User: The target is an ABM domain-containing protein from Pseudomonadota.

Target sequence: MSQPIKLVAMMDLKTDAWPNIAAAVEQCVTLSRQEPGNMSYTVNKDLDKADRIVFIECWANEAAIDEHNSTAHFQNLIKTVEPYLREPMQLLKLSEITTF

Starting nanobody, numbered sequentially along the chain: EVQLLESGGGEVQPGGSLRLSCAASGFTISKAYMSWYRQAPGKQREWVSTITILGDTYYAESVKGRFTISRDNAKNTLYLQMSSLRAEDTAVYYCAKPWPTPPPFLPYESLVQYWGQGTLVTVKP

Modelled complex:
């Protein structure tokens, strides 16, 4: 069995971006949670950086992520947020450390 | 196993043309963003062009109007048609499967999922 993969995607937004992207974000979160390979999917406000939002996601494997990337809700989110990014998006691809 | 195998590099005269190919295996190219990057001797790797899942194309300013990115989904192959080549286009060209992020398409390891091995293009002085 492949191990779950966690993604952390950080978006630093221009001032007042949220009203313009909120609907696309909500749709992406809602529909991503319905994908068979999704284990969790949240969008979060960075409490220390007012215009940063952070997606924290868990996927069953790379194939699940590839399917997610091809969905209309993901593609719509990417297109919608593009003009509102202050800095290039940052992405971490993570495997949980479970052996102590 | 994902593999990206570039071909079509070589020596060319200034003003000439080359078409680079990248045969992809281990995934379906039409369900991925695909990119070309290049690295000139002694320089940092730089982004050249990206084609998105939806078929939108993007180009670095230095190659806009001279290079065309395309794909053949039936052959699972990415192409870069290069024309009006200049000495400054001399580089190793890399096929890449980046994470599908908004532009810019930086060559950072965290933003490129898989790299090819590269193919050398030399534009003779």
């Amino acid at each position: 069995m492949s191990q779950p993969i966690k993604l952390v995607a950080m978006m630093d937004l221009k001032t007042d971006a949220w009203p313009n992207i909120a609907a696309a974000v909500e749709q992406c979160v809602t529909l991503s949670r319905q994908e068979p390979g999704n284990m969790s999917y949240t969008v979060n406000k960075d409490l220390d950086k007012a215009d940063r939002i952070v997606f924290i996601e868990c996927w069953a494997n790379e194939a699940a992520i590839d399917e997610h990337n091809s969905t209309a809700h993901f593609q719509n989110l990417i297109k919608t947020v593009e003009p509102y990014l202050r800095e290039p998006m940052q992405l971490l691809k993570l495997s949980e450390i479970t052996t102590f | 196993e994902v593999q990206l195998l570039e071909s079509g590099g070589g020596e060319v005269q200034p003003g000439g043309s080359l078409r680079l190919s990248c045969a992809a295996s281990g995934f379906t190219i039409s369900k991925a963003y695909m990119s070309w990057y290049r690295q000139a001797p002694g320089k940092q790797r730089e982004w050249v062009s990206t084609i998105t899942i939806l078929g939108d194309t993007y180009y670095a300013e230095s190659v806009k109007g001279r290079f065309t990115i395309s794909r053949d989904n039936a052959k699972n192959t990415l192409y870069l048609q290069m024309s009006s080549l200049r000495a400054e286009d001399t580089a190793v060209y890399y096929c890449a499967k980046p994470w599908p992020t908004p532009p810019p398409f930086l060559p950072y390891e965290s933003l490129v999922q898989y790299w090819g091995q590269g193919t050398l293009v030399t534009v003779k002085p």

All structures and binding effects here come from computation rather than experiment.

What does the binder mutation L54P in CDR2 do?

Model: It is predicted to improve binding greatly, and this design becomes the template for further mutations. L54 rests against target Q75, which proline only grazes. Elsewhere, binder Y114 gains a hydrogen bond to target K93, while binder L106 leaves target P88. Since contact at position 54 shrinks, the benefit may come from proline restricting the loop's shape.

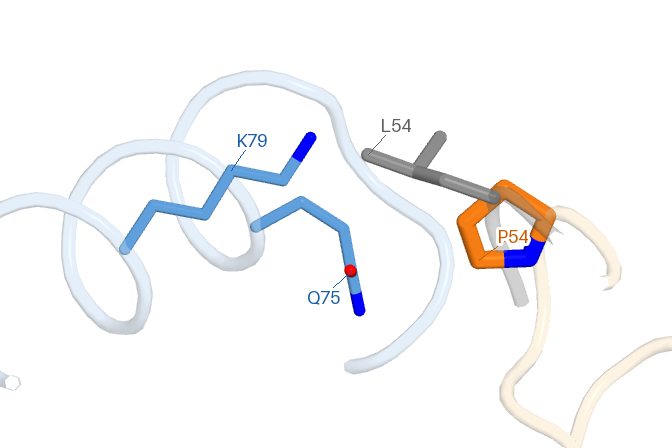
L54P near target Q75 and K79, with the old side chain gray, the new one orange and target residues blue. The close-ups each come from a single predicted structure, whose polar contacts are dashed; the description keeps to bonds found in a majority of the models.

User: What about K31N in CDR1 with Q113A in CDR3?

Model: The pair ranks far worse and is not kept. In the template, K31 forms a salt bridge with target E67, and Q113 just brushes target K93. The variant has no reliable pose to inspect, but neutral asparagine cannot replace that charge pairing, a plausible cost.

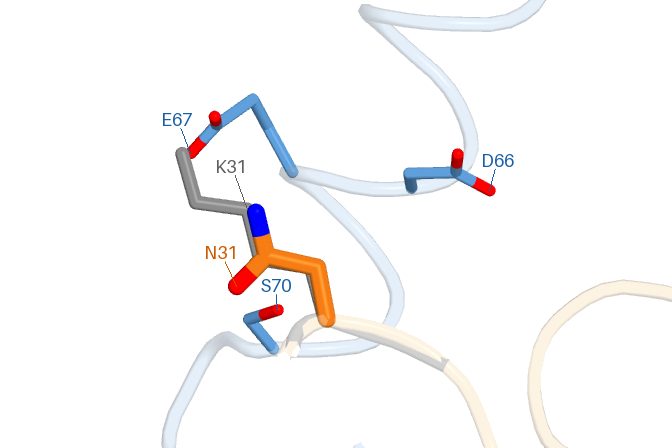
K31N overlaid on the template's pose, near target D66, E67 and S70.

User: And I53L in CDR2 with P104L, S110V and Y114L in CDR3?

Model: A large loss is predicted, with no dependable placement on the target. In the template, I53 lies against target N69 and S70, P104 meets target P88, and S110 shares a backbone hydrogen bond with target L91. Y114 hydrogen-bonds to target E62 and K93, which a leucine side chain cannot do, though any of these mutations could contribute.

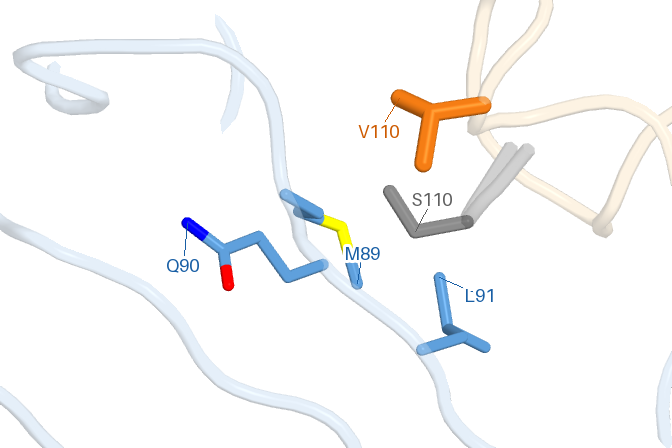
S110V overlaid on the template's pose, near target M89, Q90 and L91.

User: How does K31N fare alongside W99K in CDR3?

Model: This is expected to be a much weaker binder, and its pose is uncertain. Besides giving up the salt bridge to target E67, it removes the tryptophan that covers target L7, L91 and K93. Lysine probably suits that patch poorly, bringing a positive charge to leucines and another lysine.

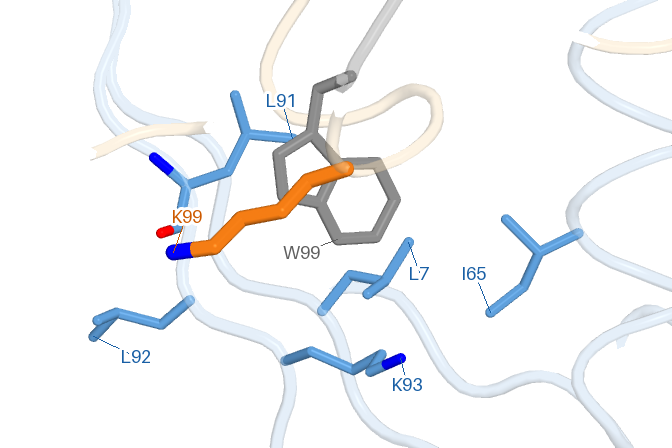
W99K overlaid on the template's pose, near target L7, I65, L91 and K93.

User: What happens with W99F and L111Y, both in CDR3?

Model: Together they are predicted to impair binding severely, leaving no trustworthy pose. Phenylalanine is aromatic but may cover target L7, L91 and K93 less fully than tryptophan. L111 only skims target P88, M89 and L91, where a bulkier tyrosine might not fit. The effects cannot be separated here.

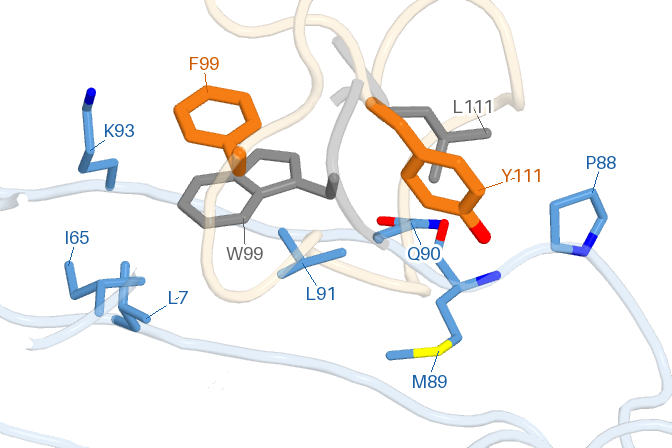
L111Y and W99F overlaid on the template's pose, near target L7, M89, L91 and K93.

User: What about K97Y and Y114L, at opposite ends of CDR3?

Model: The design ranks far worse, and its placement is unresolved. In the template, K97 forms a salt bridge with target D66, while Y114 bonds to target E62 and K93. Removing the binder's charge and hydroxyl at these sites likely leaves the target's acidic helix without suitable partners.

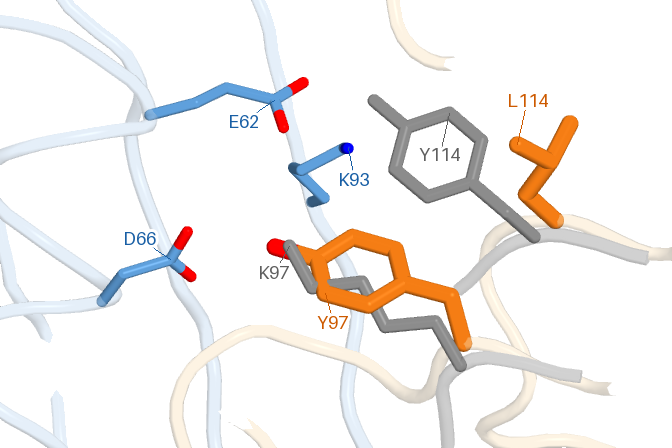
Y114L and K97Y overlaid on the template's pose, near target E62, D66 and K93.

User: And K31S with I53E?

Model: These are predicted to be very damaging, and no clear pose emerges. Serine cannot keep the salt bridge to target E67. Glutamate replaces the isoleucine lying on target N69 and S70, and might be repelled by nearby target D66 and E67.

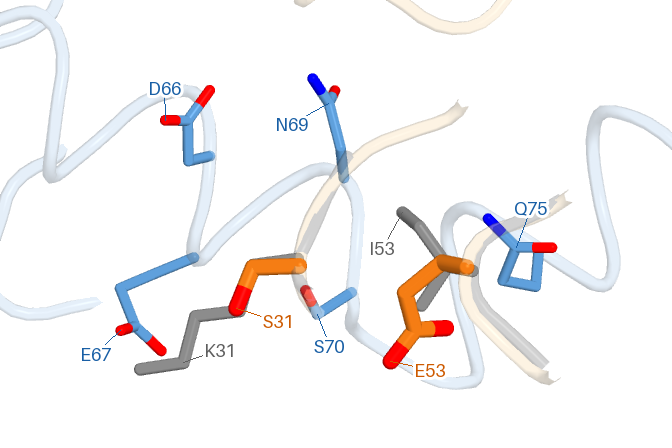
I53E and K31S overlaid on the template's pose, near target D66, E67, N69 and S70.

User: How do P104R, F105Y, Y108T and Q113D do, all in CDR3?

Model: This design ranks better and becomes the template. Where P104 lay on target P88, arginine rests on target E82 and hydrogen-bonds to the backbone of target E82 and L85, despite approaching the like-charged target K14.

F105 and Y108 had no steady contacts. Now Y105 lies across target L85, E87 and P88 and bonds to the L85 backbone, while T108 meets target P88. D113 turns a glancing contact with target K93 into a salt bridge, though it sits near acidic target E62.

Binder W99 also gains target I65, while binder T101 and P103 lose their packing on target M89 and E82, respectively. The new contacts plausibly outweigh these costs, but the credit belongs to the set.

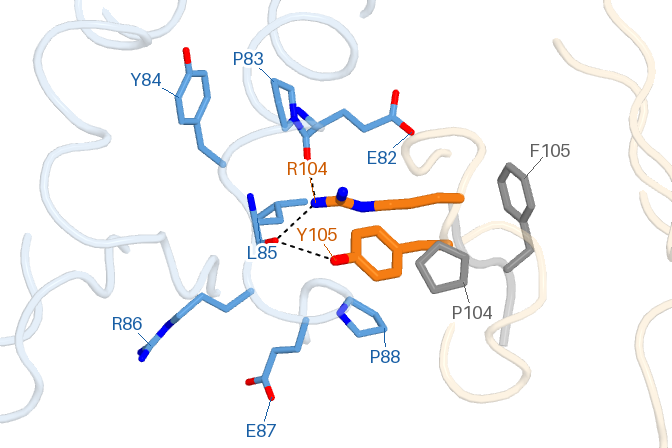
P104R and F105Y beside the target stretch from E82 to P88.

User: What about Y33D in CDR1 with W99F, P102F and P103G in CDR3?

Model: The prediction is a large loss, and the pose shifts. D33 lacks the tyrosine's hydrogen bond to target Q75, and F99 keeps target L7, L91 and K93 but loses I65. Position 102 trades target I78, E82 and L85 for M89, and G103 loses a faint contact with target E82. Binder R104 swaps its hydrogen bonds to target E82 for a salt bridge, apparently too little compensation.

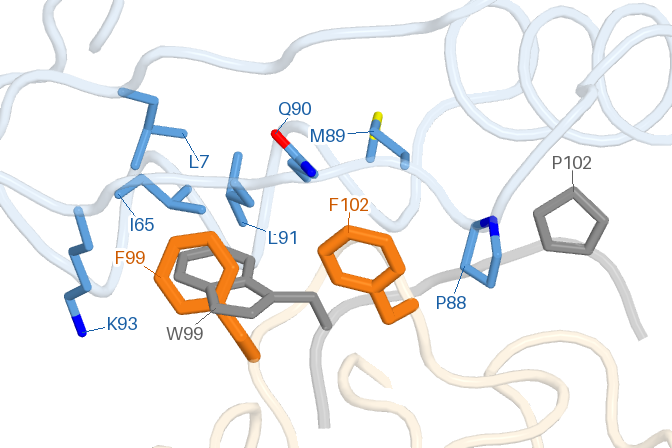
W99F and P102F with target L7, I65, M89, L91 and K93.

User: And F27L and Y33R in CDR1 with P102R and Y114T?

Model: A much weaker binder is expected, with no reliable pose. F27 only grazes target D66, but Y33 bonds to target Q75 and Y114 to target E62 and K93, so those bonds are at risk. A long, charged arginine may also fit badly where compact P102 nestles against target I78, E82 and L85.

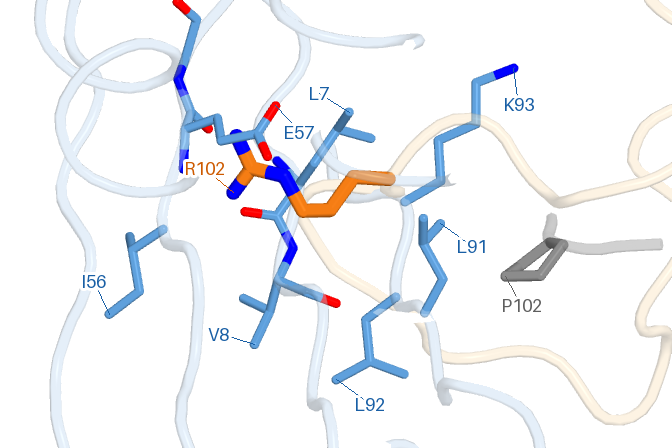
P102R overlaid on the template's pose, with target L7, V8, I56, E57 and L91.

User: What of P54E with Y105F, L111F and Y114L?

Model: It ranks far worse, despite added contacts. E54 packs against target Q75 and forms a salt bridge with target K79, and F111 extends from target M89 to Q90 and L91. However, F105 loses the bond to the backbone of target L85, and L114 loses target E62 and K93 altogether. Those losses, or giving up proline's rigidity, may outweigh the additions.

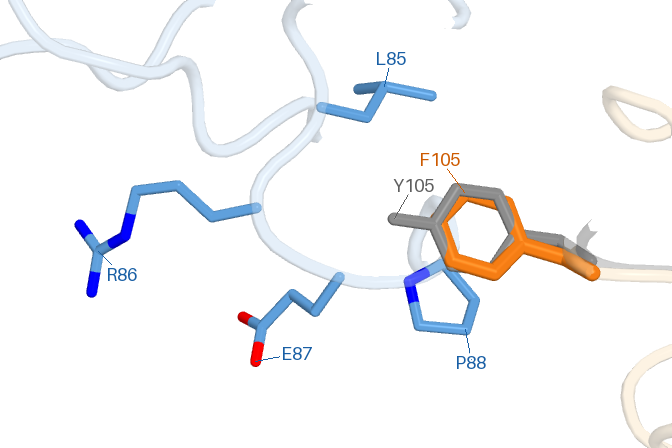
Y105F beside target L85, R86, E87 and P88.

User: What does S110G in CDR3 do alone?

Model: It is predicted to impair binding. Neither this template's serine nor the glycine touches the target steadily, so contacts do not explain the result. Glycine may make the loop too flexible.

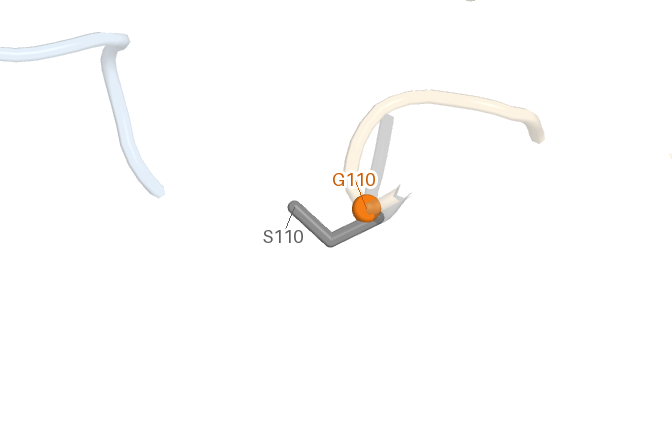
S110G, with no target residue close enough to be drawn.

User: How about I29L in CDR1 with P103G, Y105Q and L111S?

Model: The combination is predicted to be very damaging. Contacts hardly change at positions 29 and 103, but Q105 only skims target L85, E87 and P88, which the ring covered, and S111 loses target M89. Binder R104 also loses its bonds to the backbone of target E82 and L85. This target loop seems to prefer broader, less polar side chains.

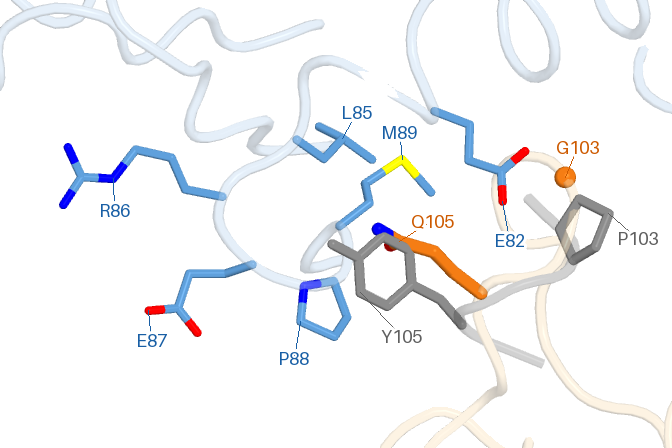
Y105Q and P103G near target E82, L85, E87, P88 and M89.

User: And Y105F with T108D?

Model: These are predicted to be tolerated, ranking about level, so the template stays. F105 loses the bond to target L85 but still covers target L85, E87 and P88, and D108 meets P88 as threonine does. A hydrogen bond from the backbone of binder R104 to target E82 also disappears, at no evident cost.

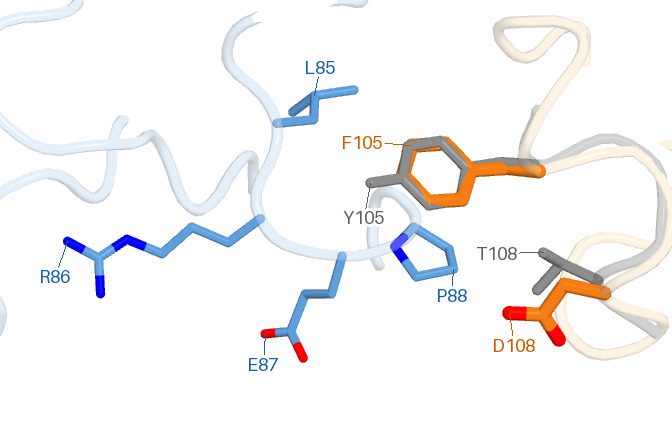
Y105F and T108D beside target L85, R86, E87 and P88.

User: What if Y105F comes with R104P?

Model: That design ranks far worse and cannot be placed with confidence. Proline cannot donate the hydrogen bonds that R104 makes to target E82 and L85. Since Y105F is tolerated alongside T108D, suspicion falls on R104P. Both mutations restore starting residues, so their effect probably depends on the rest of the loop.

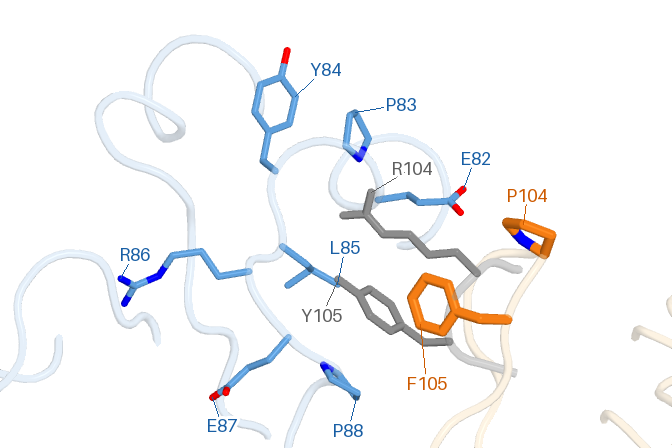
Y105F and R104P overlaid on the template's pose, beside target E82 through P88.

User: How do K31A, I53V, W99P and Y105V fare together?

Model: A large loss is predicted, and the pose is unresolved. Alanine cannot pair with target E67, and valine offers target N69 and S70 less surface than isoleucine. The design also removes the aromatic side chains covering target L7, I65, L91 and K93 at position 99, and target L85, E87 and P88 at position 105. Several contacts probably weaken at once.

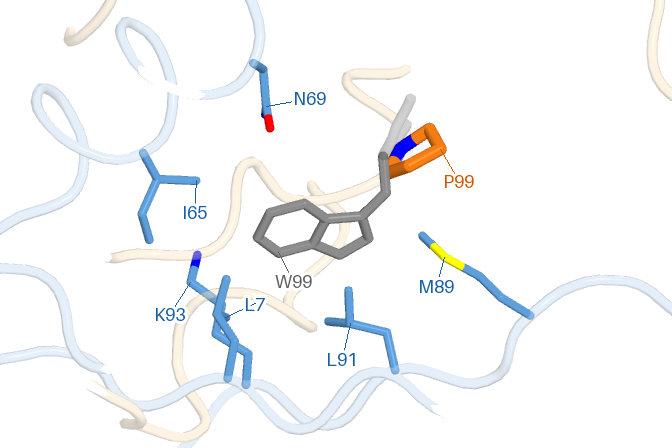
W99P overlaid on the template's pose, near target L7, I65, L91 and K93.

User: And Y105F by itself?

Model: Predicted binding is essentially unchanged, and the template keeps Y105. Phenylalanine preserves the packing on target L85, E87 and P88 without the hydrogen bond, suggesting that the ring matters more than its hydroxyl. This also points to the accompanying mutations, such as R104P, in the poorly ranked designs containing Y105F.

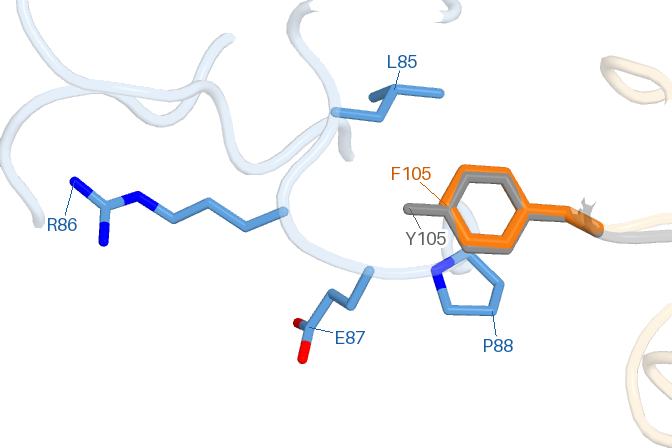
Y105F alone, beside target L85, R86, E87 and P88.

User: What about P54G with L111Y?

Model: The pair is expected to give a much weaker binder. Glycine loses proline's light touch on target Q75, and Y111 rests on target L91 instead of M89. Hydrogen bonds from binder Y33 to target Q75 and from the binder's R104 backbone to target E82 disappear, and binder T108 leaves target P88. A looser CDR2 or the bulkier residue at 111 may unsettle the wider interface.

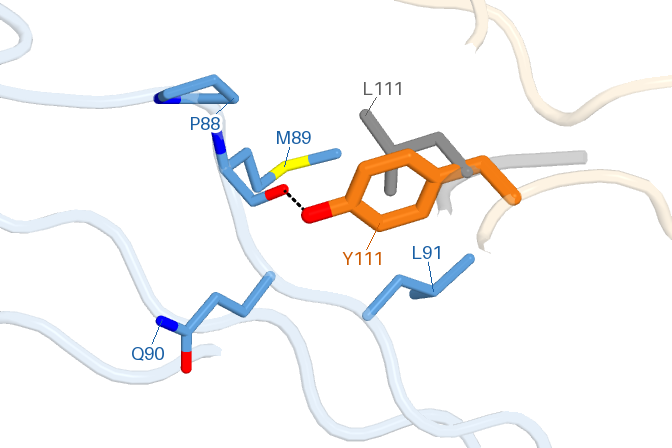
L111Y near target P88, M89, Q90 and L91.

User: And T101A with P107D, both in CDR3?

Model: They are predicted to be advantageous, and both enter the template. Alanine grazes target I78 just as threonine does, and neither residue at 107 touches the target steadily. These contacts do not explain the gain, and neither mutation can be credited alone.

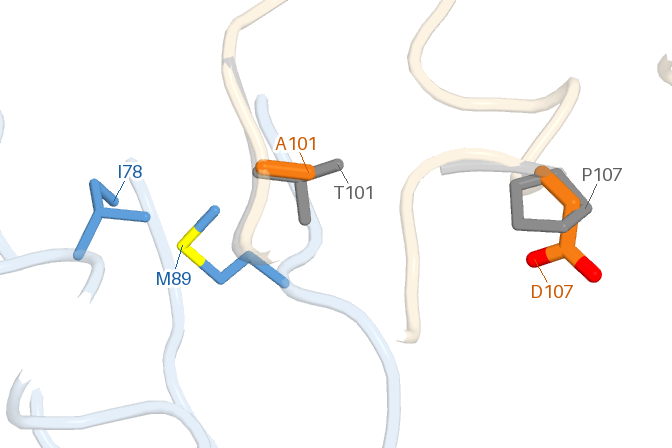
T101A and P107D with target I78 and M89.

User: Which design ranks best overall, and what does this target want from a binder?

Model: The latest template, carrying L54P, T101A, P104R, F105Y, P107D, Y108T and Q113D, ranks far better than the start and has a confidently predicted interface.

Its sequence: EVQLLESGGGEVQPGGSLRLSCAASGFTISKAYMSWYRQAPGKQREWVSTITIPGDTYYAESVKGRFTISRDNAKNTLYLQMSSLRAEDTAVYYCAKPWPAPPRYLDTESLVDYWGQGTLVTVKP

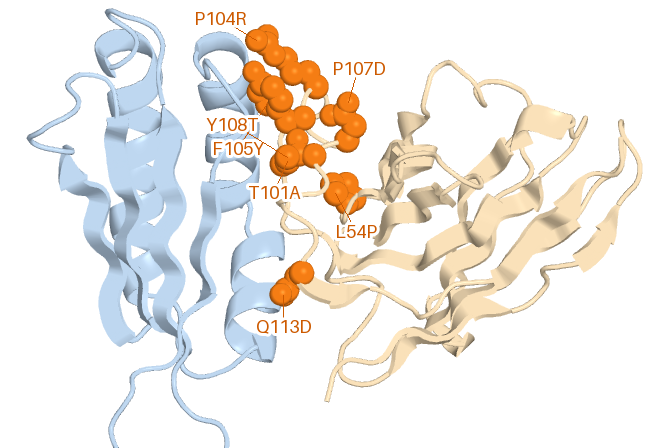
The final complex, with the target pale blue, the binder pale orange and side chains that differ from the start as orange spheres.

The predictions favor a CDR3 with tryptophan at 99 over target L7, I65, L91 and K93, compact proline at 102 against target I78 and E82, and arginine at 104 beside target E82. Position 105 takes either tyrosine or phenylalanine across target L85, E87 and P88.

Around these, they favor matched polar partners: binder K31 with target E67, K97 with target D66, D113 with target K93, Y33 with target Q75, and Y114 with target E62 and K93. In CDR2, they favor isoleucine at 53 on target N69 and S70, and proline at 54.

They argue against glycine at 110, restoring proline at 104 in the revised loop, smaller residues at 99, aromatic residues at 111 and removing those polar partners. Most of these preferences are inferred from combined mutations, so the evidence is clearest at binder positions 54, 104, 105 and 110.